Researcher: The target is a KTSC domain-containing protein from Sphingomonadales, and the site spans several strands and neighbouring loops. The binder is an antibody Fv.

Target: MAGVRAASFPDSSAITRAAYDPDRRVLDLWYAGGDRYSYFDVPAQVYERLRAAPSAGAFVNAEVKPVYRHEIEPGRRRFRPD

Starting binder: VH: QVQLVQSGAEVKKPGASVKVSCKAFGYTFTRHLIHWVRQAPGQGLEWVGWISGLFGVTRYAQKFQGRVTMTRDTSISTAYMELSRLRSDDTAVYYCARANLSLDWALDSWGQGTMVTVSS VL: DIQMTQSPSSVSASVGDRVTIACQASQYISIFLNWYQQRPGKAPQLLIYKASTLQSGVPSRFSGSGSGTDFTLTINSLQPEDFATYYCQQNYNSPSTFGGGTKLEIK

Structure prediction before any mutation:
């Protein structure tokens, strides 16, 4: 509700949006291709540093992806023809 | 003033293709997405896909995959949607809409719509 | 895909009434729910984004609330120009999806 924060990244070639829910400690990142990933157990300070980063893509690759457990669009039923 | 102006109505036969244009005014075209949404007569809104202004990245609804192609020309701030192998149930008004970066990609400006009628 | 269910599908109301329209997502969408108004013969227009934020120029009689899966649009003191169809849309997951619409008719 009032706790969810959101930001846009108009100059990034890697991500377009971020949202952070401090109650759930979930960072959502929308990649330029349109996929959303949820990153779990993320401290609020990581979101704030991402917002302030000179390169959002570099920050994500160095500080987010290798550190936090994540899923592509959790709860989405992915249809895969076998 | 943000404005999206679409090409005129089209009448097509089954099996043909249609290409609808959407020219953007009043904003930096490359900073936003263009979504395409259609509405069959008397029906609700159905998402077709989007294209990014800067990189031309596309996403299509599964039901249109293989029949729709979205492109853009950044030099004239124009997006295009081409739908092929038309059938009668493709008859609809086709809207383009800007997904506004600053509004968390909400569709804050819509074109006037382009009626595409598919009949034998 | 996330299904968006609107209720009711239609409602009859009088000028001055308070109207509430519900939108339910088939799974969690955080606050990323938008509301659009479509007057007959016209393109849709954005009313509310992020569940509760009014778009510039939208009258204060419109309000939105909710998070997670359950959302509402409320119109306080209905005006003649408010007779339209209202759509919710989630933009949390790909593909983005719309509710089926709620037609608001004059009684």
């Amino acid at each position: 509700m009032a706790g969810v924060r959101a930001a846009s990244f108009p100059d990034s070639s890697a991500i377009t949006r971020a949202a952070y829910d401090p109650d759930r400690r979930v960072l959502d990142l929308w990649y330029a291709g349109g996929d959303r990933y949820s990153y779990f157990d993320v401290p609020a300070q990581v979101y704030e540093r991402l917002r302030a980063a000179p390169s959002a893509g570099a920050f994500v690759n160095a500080e987010v992806k290798p550190v936090y457990r994540h899923e592509i669009e959790p709860g989405r039923r992915r249809f895969r023809p076998d | 003033q943000v404005q999206l102006v679409q090409s005129g109505a089209e009448v097509k036969k089954p099996g043909a293709s249609v290409k609808v244009s959407c020219k953007a005014f009043g904003y930096t075209f490359t900073r936003h997405l263009i979504h395409w949404v259609r509405q069959a007569p008397g029906q609700g809104l159905e998402w077709v896909g989007w294209i990014s202004g800067l990189f031309g990245v596309t996403r299509y609804a599964q039901k249109f995959q293989g029949r729709v192609t979205m492109t853009r020309d950044t030099s004239i701030s124009t997006a295009y949607m081409e739908l092929s192998r038309l059938r009668s149930d493709d008859t609809a008004v086709y809207y383009c809409a800007r997904a506004n970066l600053s509004l968390d990609w909400a569709l804050d400006s819509w074109g006037q719509g382009t009626m595409v009628t598919v009949s034998s | 895909d996330i299904q968006m269910t609107q209720s009711p599908s239609s409602v009859s109301a009088s000028v001055g009434d308070r109207v509430t329209i519900a939108c339910q997502a088939s799974q969690y969408i955080s606050i990323f729910l938008n509301w659009y108004q479509q007057r007959p013969g016209k393109a849709p227009q954005l009313l509310i984004y992020k569940a509760s934020t009014l778009q510039s120029g939208v009258p204060s009689r419109f309000s939105g609330s909710g998070s997670g899966t359950d959302f509402t649009l409320t119109i306080n003191s209905l005006q003649p120009e408010d007779f339209a169809t209202y759509y919710c849309q989630q933009n949390y997951n790909s593909p983005s999806t719309f509710g089926g619409g709620t037609k608001l008719e004059i009684k």

Modeller: All structures and effects here come from computation, not experiment. Binder residues carry H: or L: for heavy or light chain, numbered sequentially along each; target residues have no prefix. Each candidate is compared with the parent, the best design so far.

Researcher: Is H:F55R/L:N93D likely to harm binding?

Modeller: Yes, likely harmful. L:N93 hydrogen-bonds to R36 and rests against E73, while H:F55 has no lasting contact. The candidate cannot be placed reliably, leaving the cause unclear.

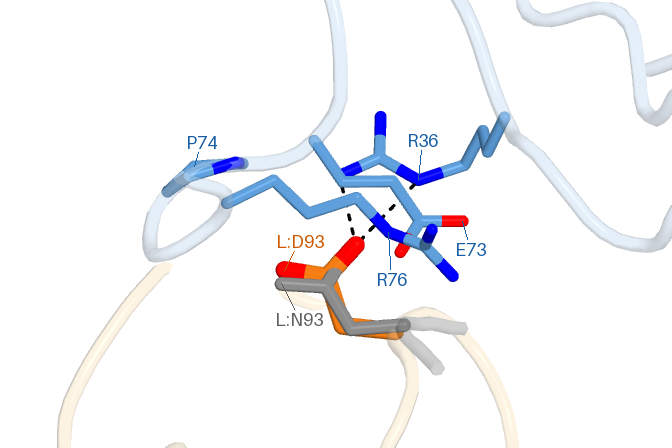
L:N93D near R36 and E73, with the old side chain gray, the new orange and target residues blue. Dashes in these pictures mark polar contacts in a single prediction; the text goes by what most predictions agree on, which may be fewer bonds.

Researcher: Where does H:R59T/L:S30M stand against the parent?

Modeller: Behind it, as predicted. H:R59 forms a salt bridge with D35 and hydrogen-bonds to the G33 backbone; L:S30 only grazes V4. The new arrangement is uncertain, but threonine cannot replace that charge pairing.

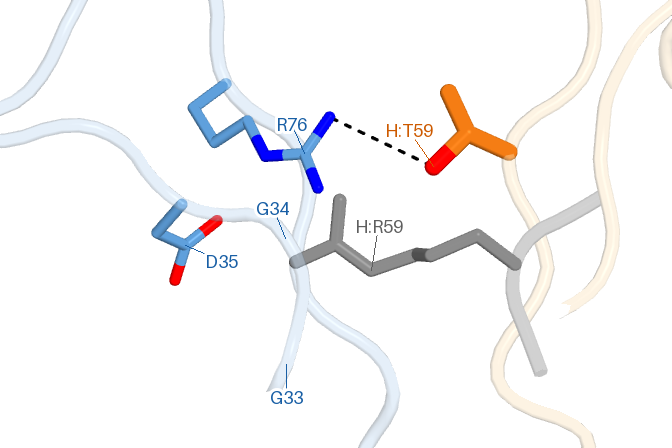
H:R59T beside G33, G34 and D35.

Researcher: Rate H:F55K/L:N91D for binding.

Modeller: Neutral, most likely, so the parent stays. H:K55 remains unengaged, and L:D91 trades a backbone hydrogen bond to R17 for a salt bridge. Gains elsewhere may be offset by L:Y92 losing its backbone bond to W30.

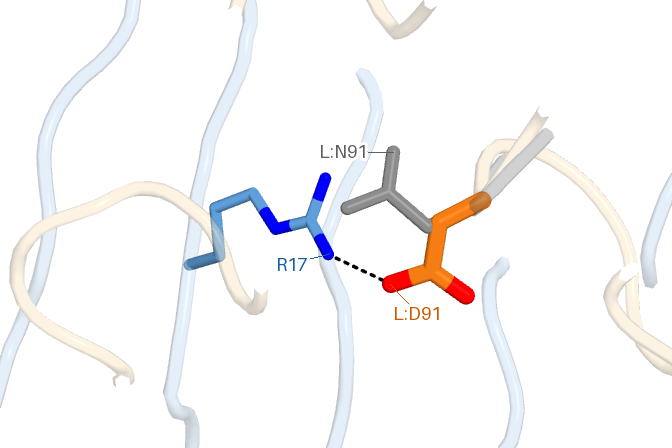
L:N91D beside R17.

Researcher: In the model, does L:Y28R/L:S94G tighten or loosen the complex?

Modeller: It loosens the modelled complex greatly. L:Y28 hydrogen-bonds to D21 and R24, and the L:S94 backbone to E73 and R76. Arginine might repel R24 and glycine slacken the loop, though no dependable structure shows this.

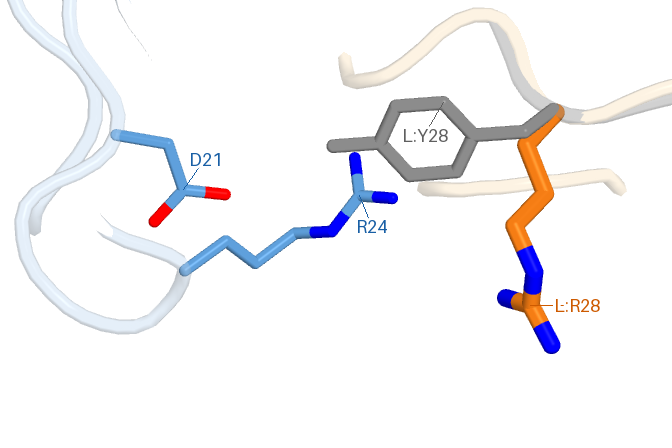
L:Y28R near D21 and R24, overlaid on the parent's pose.

Researcher: Is binding preserved with L:I31E/L:F32M?

Modeller: No, predicted binding is much reduced. L:I31 touches V4, and the L:F32 ring lies against R17, A19 and W30. The geometry is unresolved, but adding charge and removing a ring probably suits this largely nonpolar patch poorly.

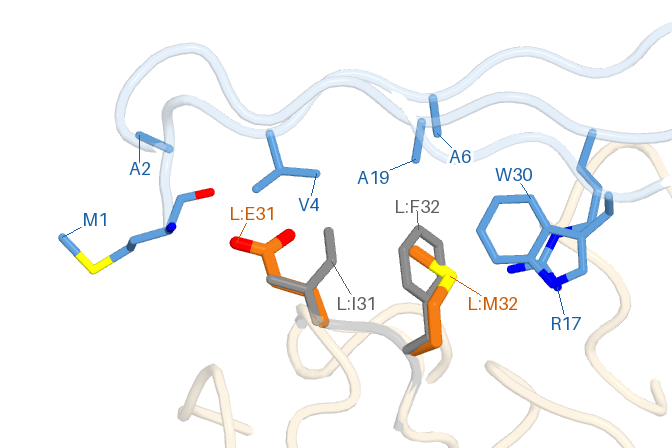
L:I31E/L:F32M near V4, A19 and W30, overlaid on the parent's pose.

Researcher: Does H:L101H/L:Y92I leave affinity intact?

Modeller: No, predicted affinity drops steeply. H:L101 nestles against S8 and P10. L:Y92 lies against W30 and hydrogen-bonds to D28 and R36, bonds that isoleucine's side chain cannot make. With the placement doubtful, either mutation could be responsible.

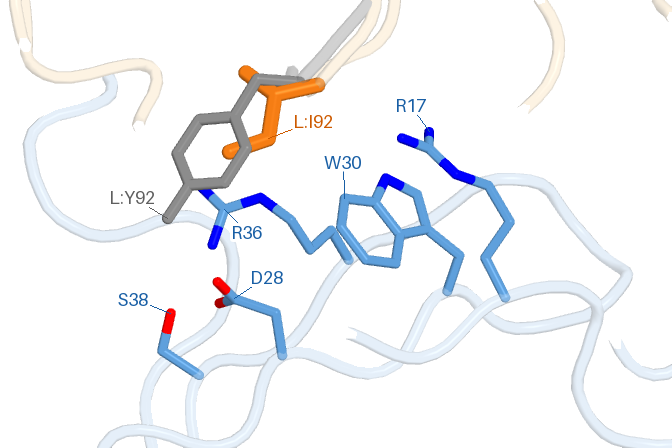
L:Y92I near D28, W30 and R36, overlaid on the parent's pose.

Researcher: Is H:R59S/L:N93K likely to hurt binding?

Modeller: Yes, likely very harmful. Serine gives up the charge facing D35, and lysine puts a positive charge where asparagine bonds to R36. Both explanations are inferences, as the candidate's position is uncertain.

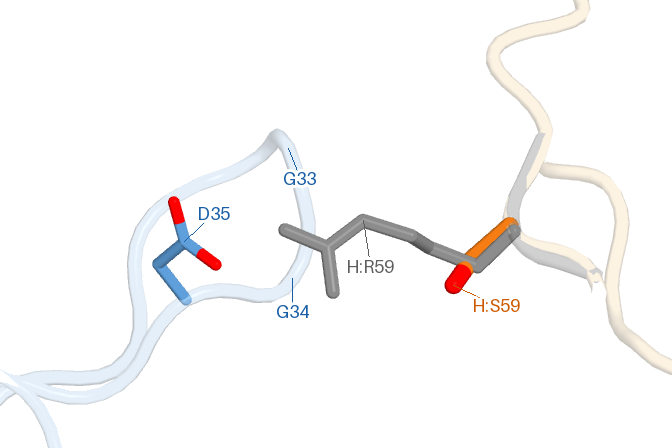
H:R59S near G33 and D35, overlaid on the parent's pose.

Researcher: Where does H:D104W/L:Y92W rank?

Modeller: Far behind the parent in predicted binding. H:D104 only skims A6, S8 and R17, whereas L:Y92 is closely engaged with D28, W30 and R36. No trustworthy structure emerges, but tryptophan may crowd either spot, and it lacks tyrosine's hydroxyl.

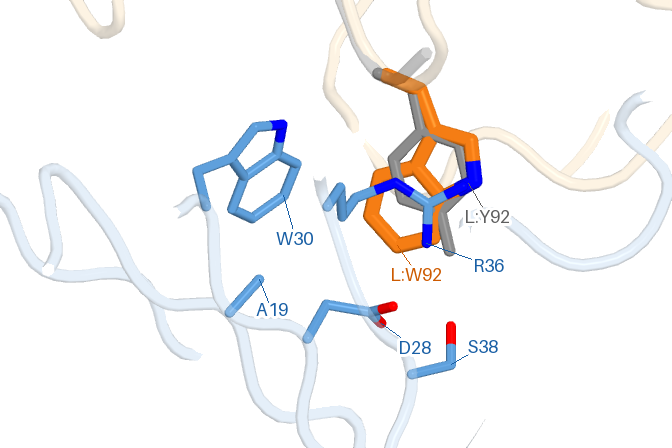
L:Y92W beside D28, W30 and R36.

Researcher: How would you rate L:Q27R/L:Y28S?

Modeller: Harmful, most likely. L:Q27 just brushes the loop from P74 to R76. Serine is probably too short to reach D21 and R24 as L:Y28 does, although the new contacts are unknown.

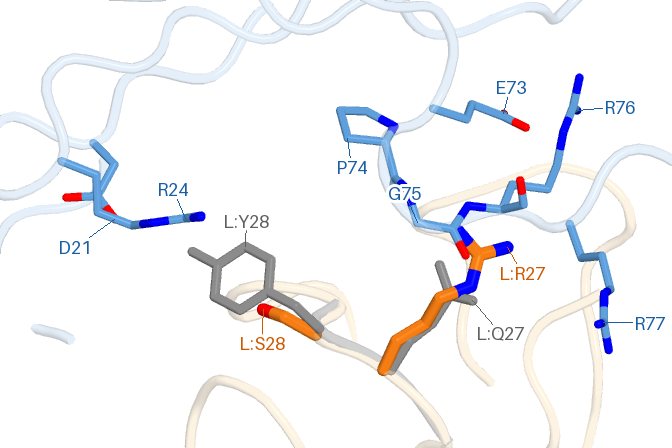
L:Q27R/L:Y28S near D21, R24 and P74, overlaid on the parent's pose.

Researcher: Does H:R31E/L:I31L tighten or loosen the complex?

Modeller: It loosens it in the prediction. H:R31 pairs with D11, so reversing its charge plausibly brings repulsion. Leucine is a milder change beside V4, but without a reliable structure it cannot be cleared.

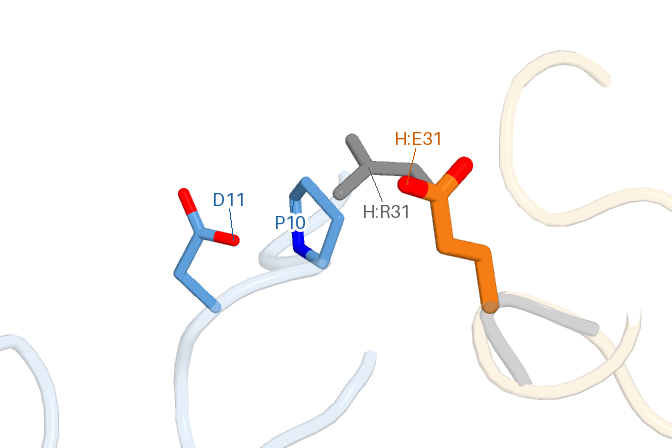
H:R31E near P10 and D11, overlaid on the parent's pose.

Researcher: Does H:W50Q/H:R59K preserve binding?

Modeller: Yes, predicted binding is essentially preserved, and the parent stays. H:Q50 loses tryptophan's contact with G33 and G34. H:K59 keeps the D35 salt bridge and adds one to E73, which may compensate despite the nearby positive R76.

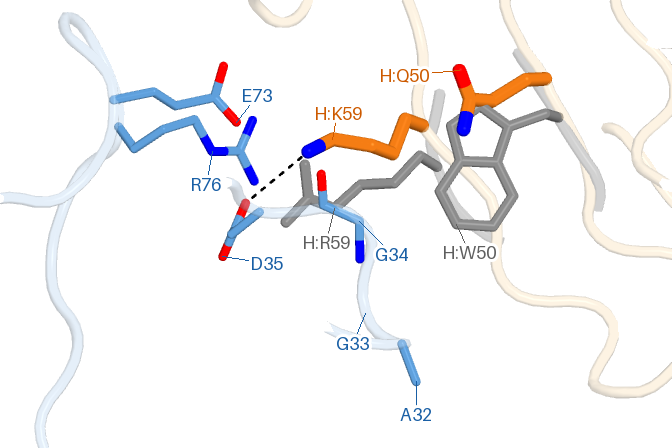
H:W50Q/H:R59K beside G33, G34, D35 and E73.

Researcher: Is affinity unchanged by L:N93D/L:P95H?

Modeller: No, predicted affinity increases greatly, and this becomes the parent. L:D93 turns the hydrogen bond with R36 into a salt bridge, though it sits near the negative E73. L:H95 hydrogen-bonds to R76, where proline has no stable contact. Since L:N93D loses ground alongside H:F55R, its partner mutation seems to matter.

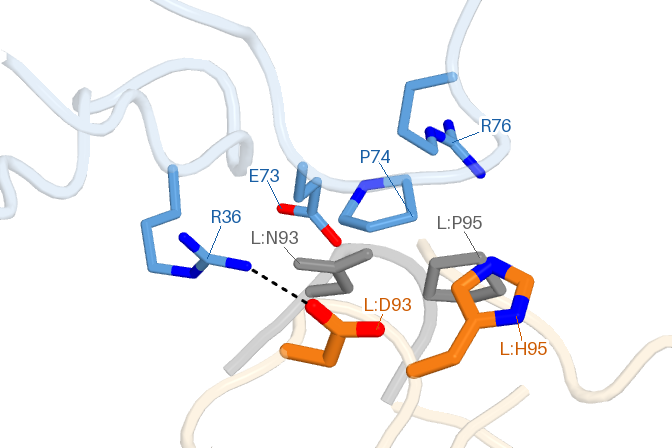
L:N93D/L:P95H beside R36, E73 and R76.

Researcher: Is H:D104E/L:F32D likely to damage binding?

Modeller: Yes, likely severely. Aspartate replaces a ring seated against A6, R17, A19 and W30, probably sacrificing nonpolar contact. Glutamate lengthens the lightly engaged H:D104, but where it settles is unclear.

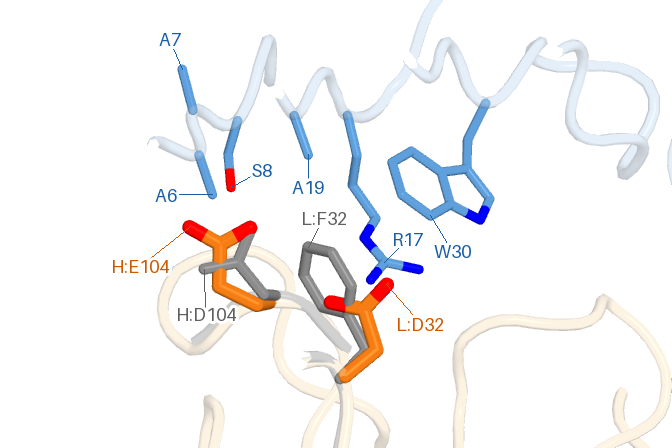
H:D104E/L:F32D near A6, R17 and W30, overlaid on the parent's pose.

Researcher: Where does H:D104I/L:F32W stand?

Modeller: Far behind the parent, by prediction. Tryptophan keeps an aromatic ring but may be too large beside A19 and W30, while isoleucine may suit the polar S8 and R17 poorly. The modelled placement is too uncertain to decide.

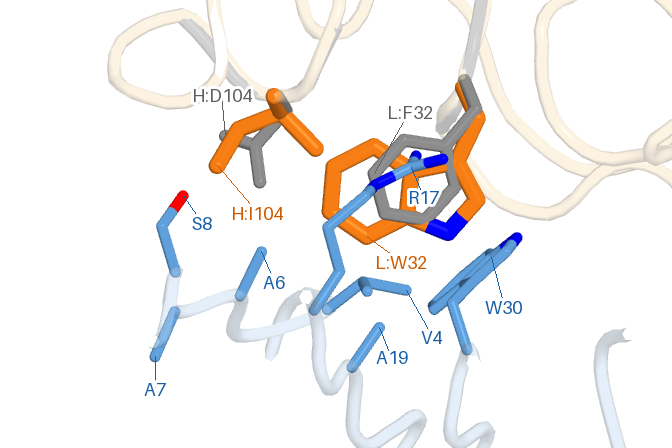
H:D104I/L:F32W near S8, R17 and W30, overlaid on the parent's pose.

Researcher: Rate H:R31W/H:S102L for binding.

Modeller: Very harmful, most likely. H:R31 bonds to D11 and the P10 backbone, while H:S102 scarcely reaches S8. Losing the salt bridge is a plausible cause, with no firm structure to confirm it.

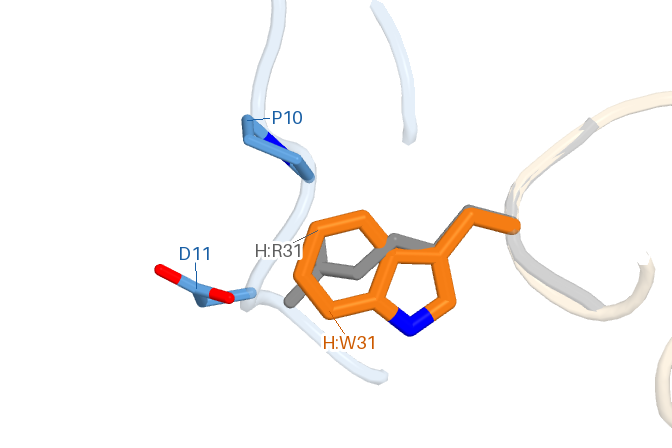
H:R31W near P10 and D11, overlaid on the parent's pose.

Researcher: Does H:R59K/H:D104S tighten or loosen the complex?

Modeller: It tightens the modelled complex and becomes the parent. H:K59 retains the D35 salt bridge, losing the G33 hydrogen bond but also arginine's closeness to the positive R76 and R78. H:S104 hydrogen-bonds to R17 through backbone and side chain, although L:F32 loses touch with R17. Either mutation could supply the gain.

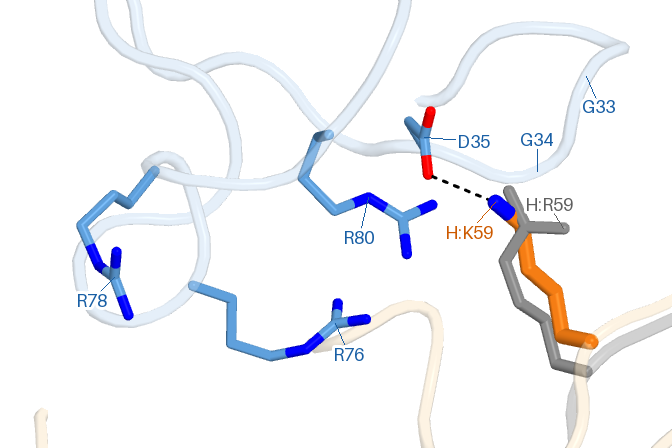
H:R59K near D35, R76 and R78.

Researcher: Is binding preserved with L:Y92V/L:S94M?

Modeller: No, computed binding falls sharply. L:V92 still touches W30 but loses D28 and R36, and L:M94 loses the bonds to E73 and R76. The binder shifts, and H:K59 parts from D35, suggesting that this light-chain loop anchors the wider interface.

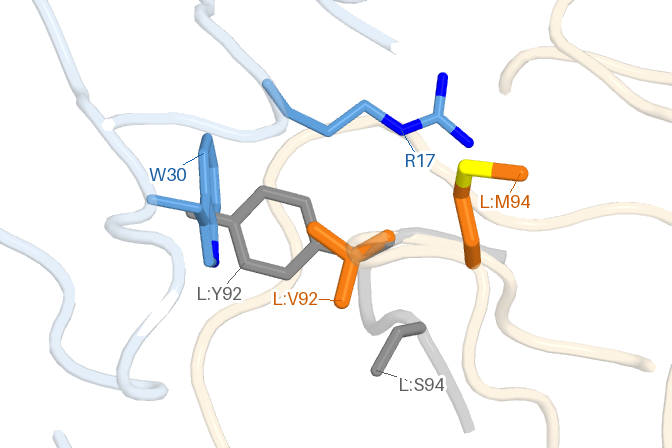
L:Y92V/L:S94M near R17 and W30, with the parent overlaid on the new pose.

Researcher: Does L:Q27W/L:I31F leave affinity intact?

Modeller: Yes, predicted affinity is about the same, so the parent stays. L:W27 settles against P74, and L:F31 reaches A6 as well as V4. The contacts do not explain why this brings no gain.

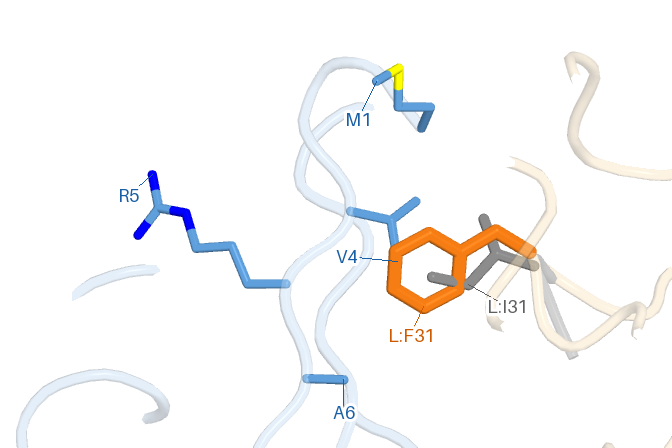
L:I31F beside V4 and A6.

Researcher: Which design ranks highest overall?

Modeller: The one carrying H:R59K/H:D104S/L:N93D/L:P95H, predicted to bind far better than the start, with a confidently modelled interface.

Its sequence: VH: QVQLVQSGAEVKKPGASVKVSCKAFGYTFTRHLIHWVRQAPGQGLEWVGWISGLFGVTKYAQKFQGRVTMTRDTSISTAYMELSRLRSDDTAVYYCARANLSLSWALDSWGQGTMVTVSS VL: DIQMTQSPSSVSASVGDRVTIACQASQYISIFLNWYQQRPGKAPQLLIYKASTLQSGVPSRFSGSGSGTDFTLTINSLQPEDFATYYCQQNYDSHSTFGGGTKLEIK

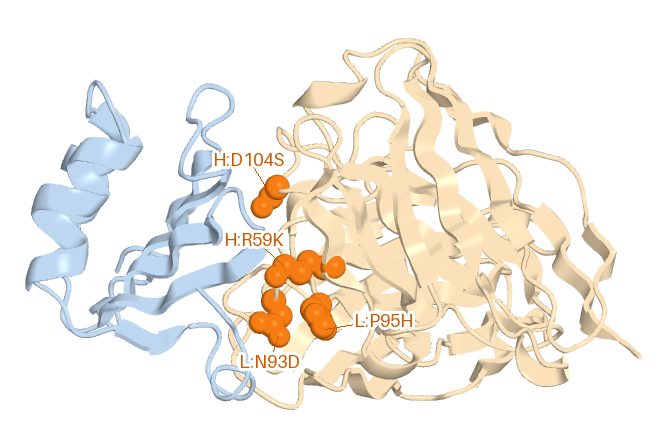
The final complex, with the target pale blue, the binder pale orange and side chains differing from the start as orange spheres.

Researcher: What does this target want from a binder?

Modeller: The predictions favor an aromatic core: L:Y92 against D28, W30 and R36, L:F32 against A6, A19 and W30, and L:Y28 by D21 and R24. Around it they favor complementary charges, with H:R31 facing D11, H:K59 facing D35 and L:D93 facing R36. They also favor hydrogen bonds from H:S104 to R17, and from L:S94 and L:H95 to the loop bearing R76.

They disfavor replacing those aromatics, even with tryptophan at L:32 or L:92, removing the positive charge at H:31 or H:59, and enlarging H:104. Because the mutations come in pairs, each single-position preference remains an inference.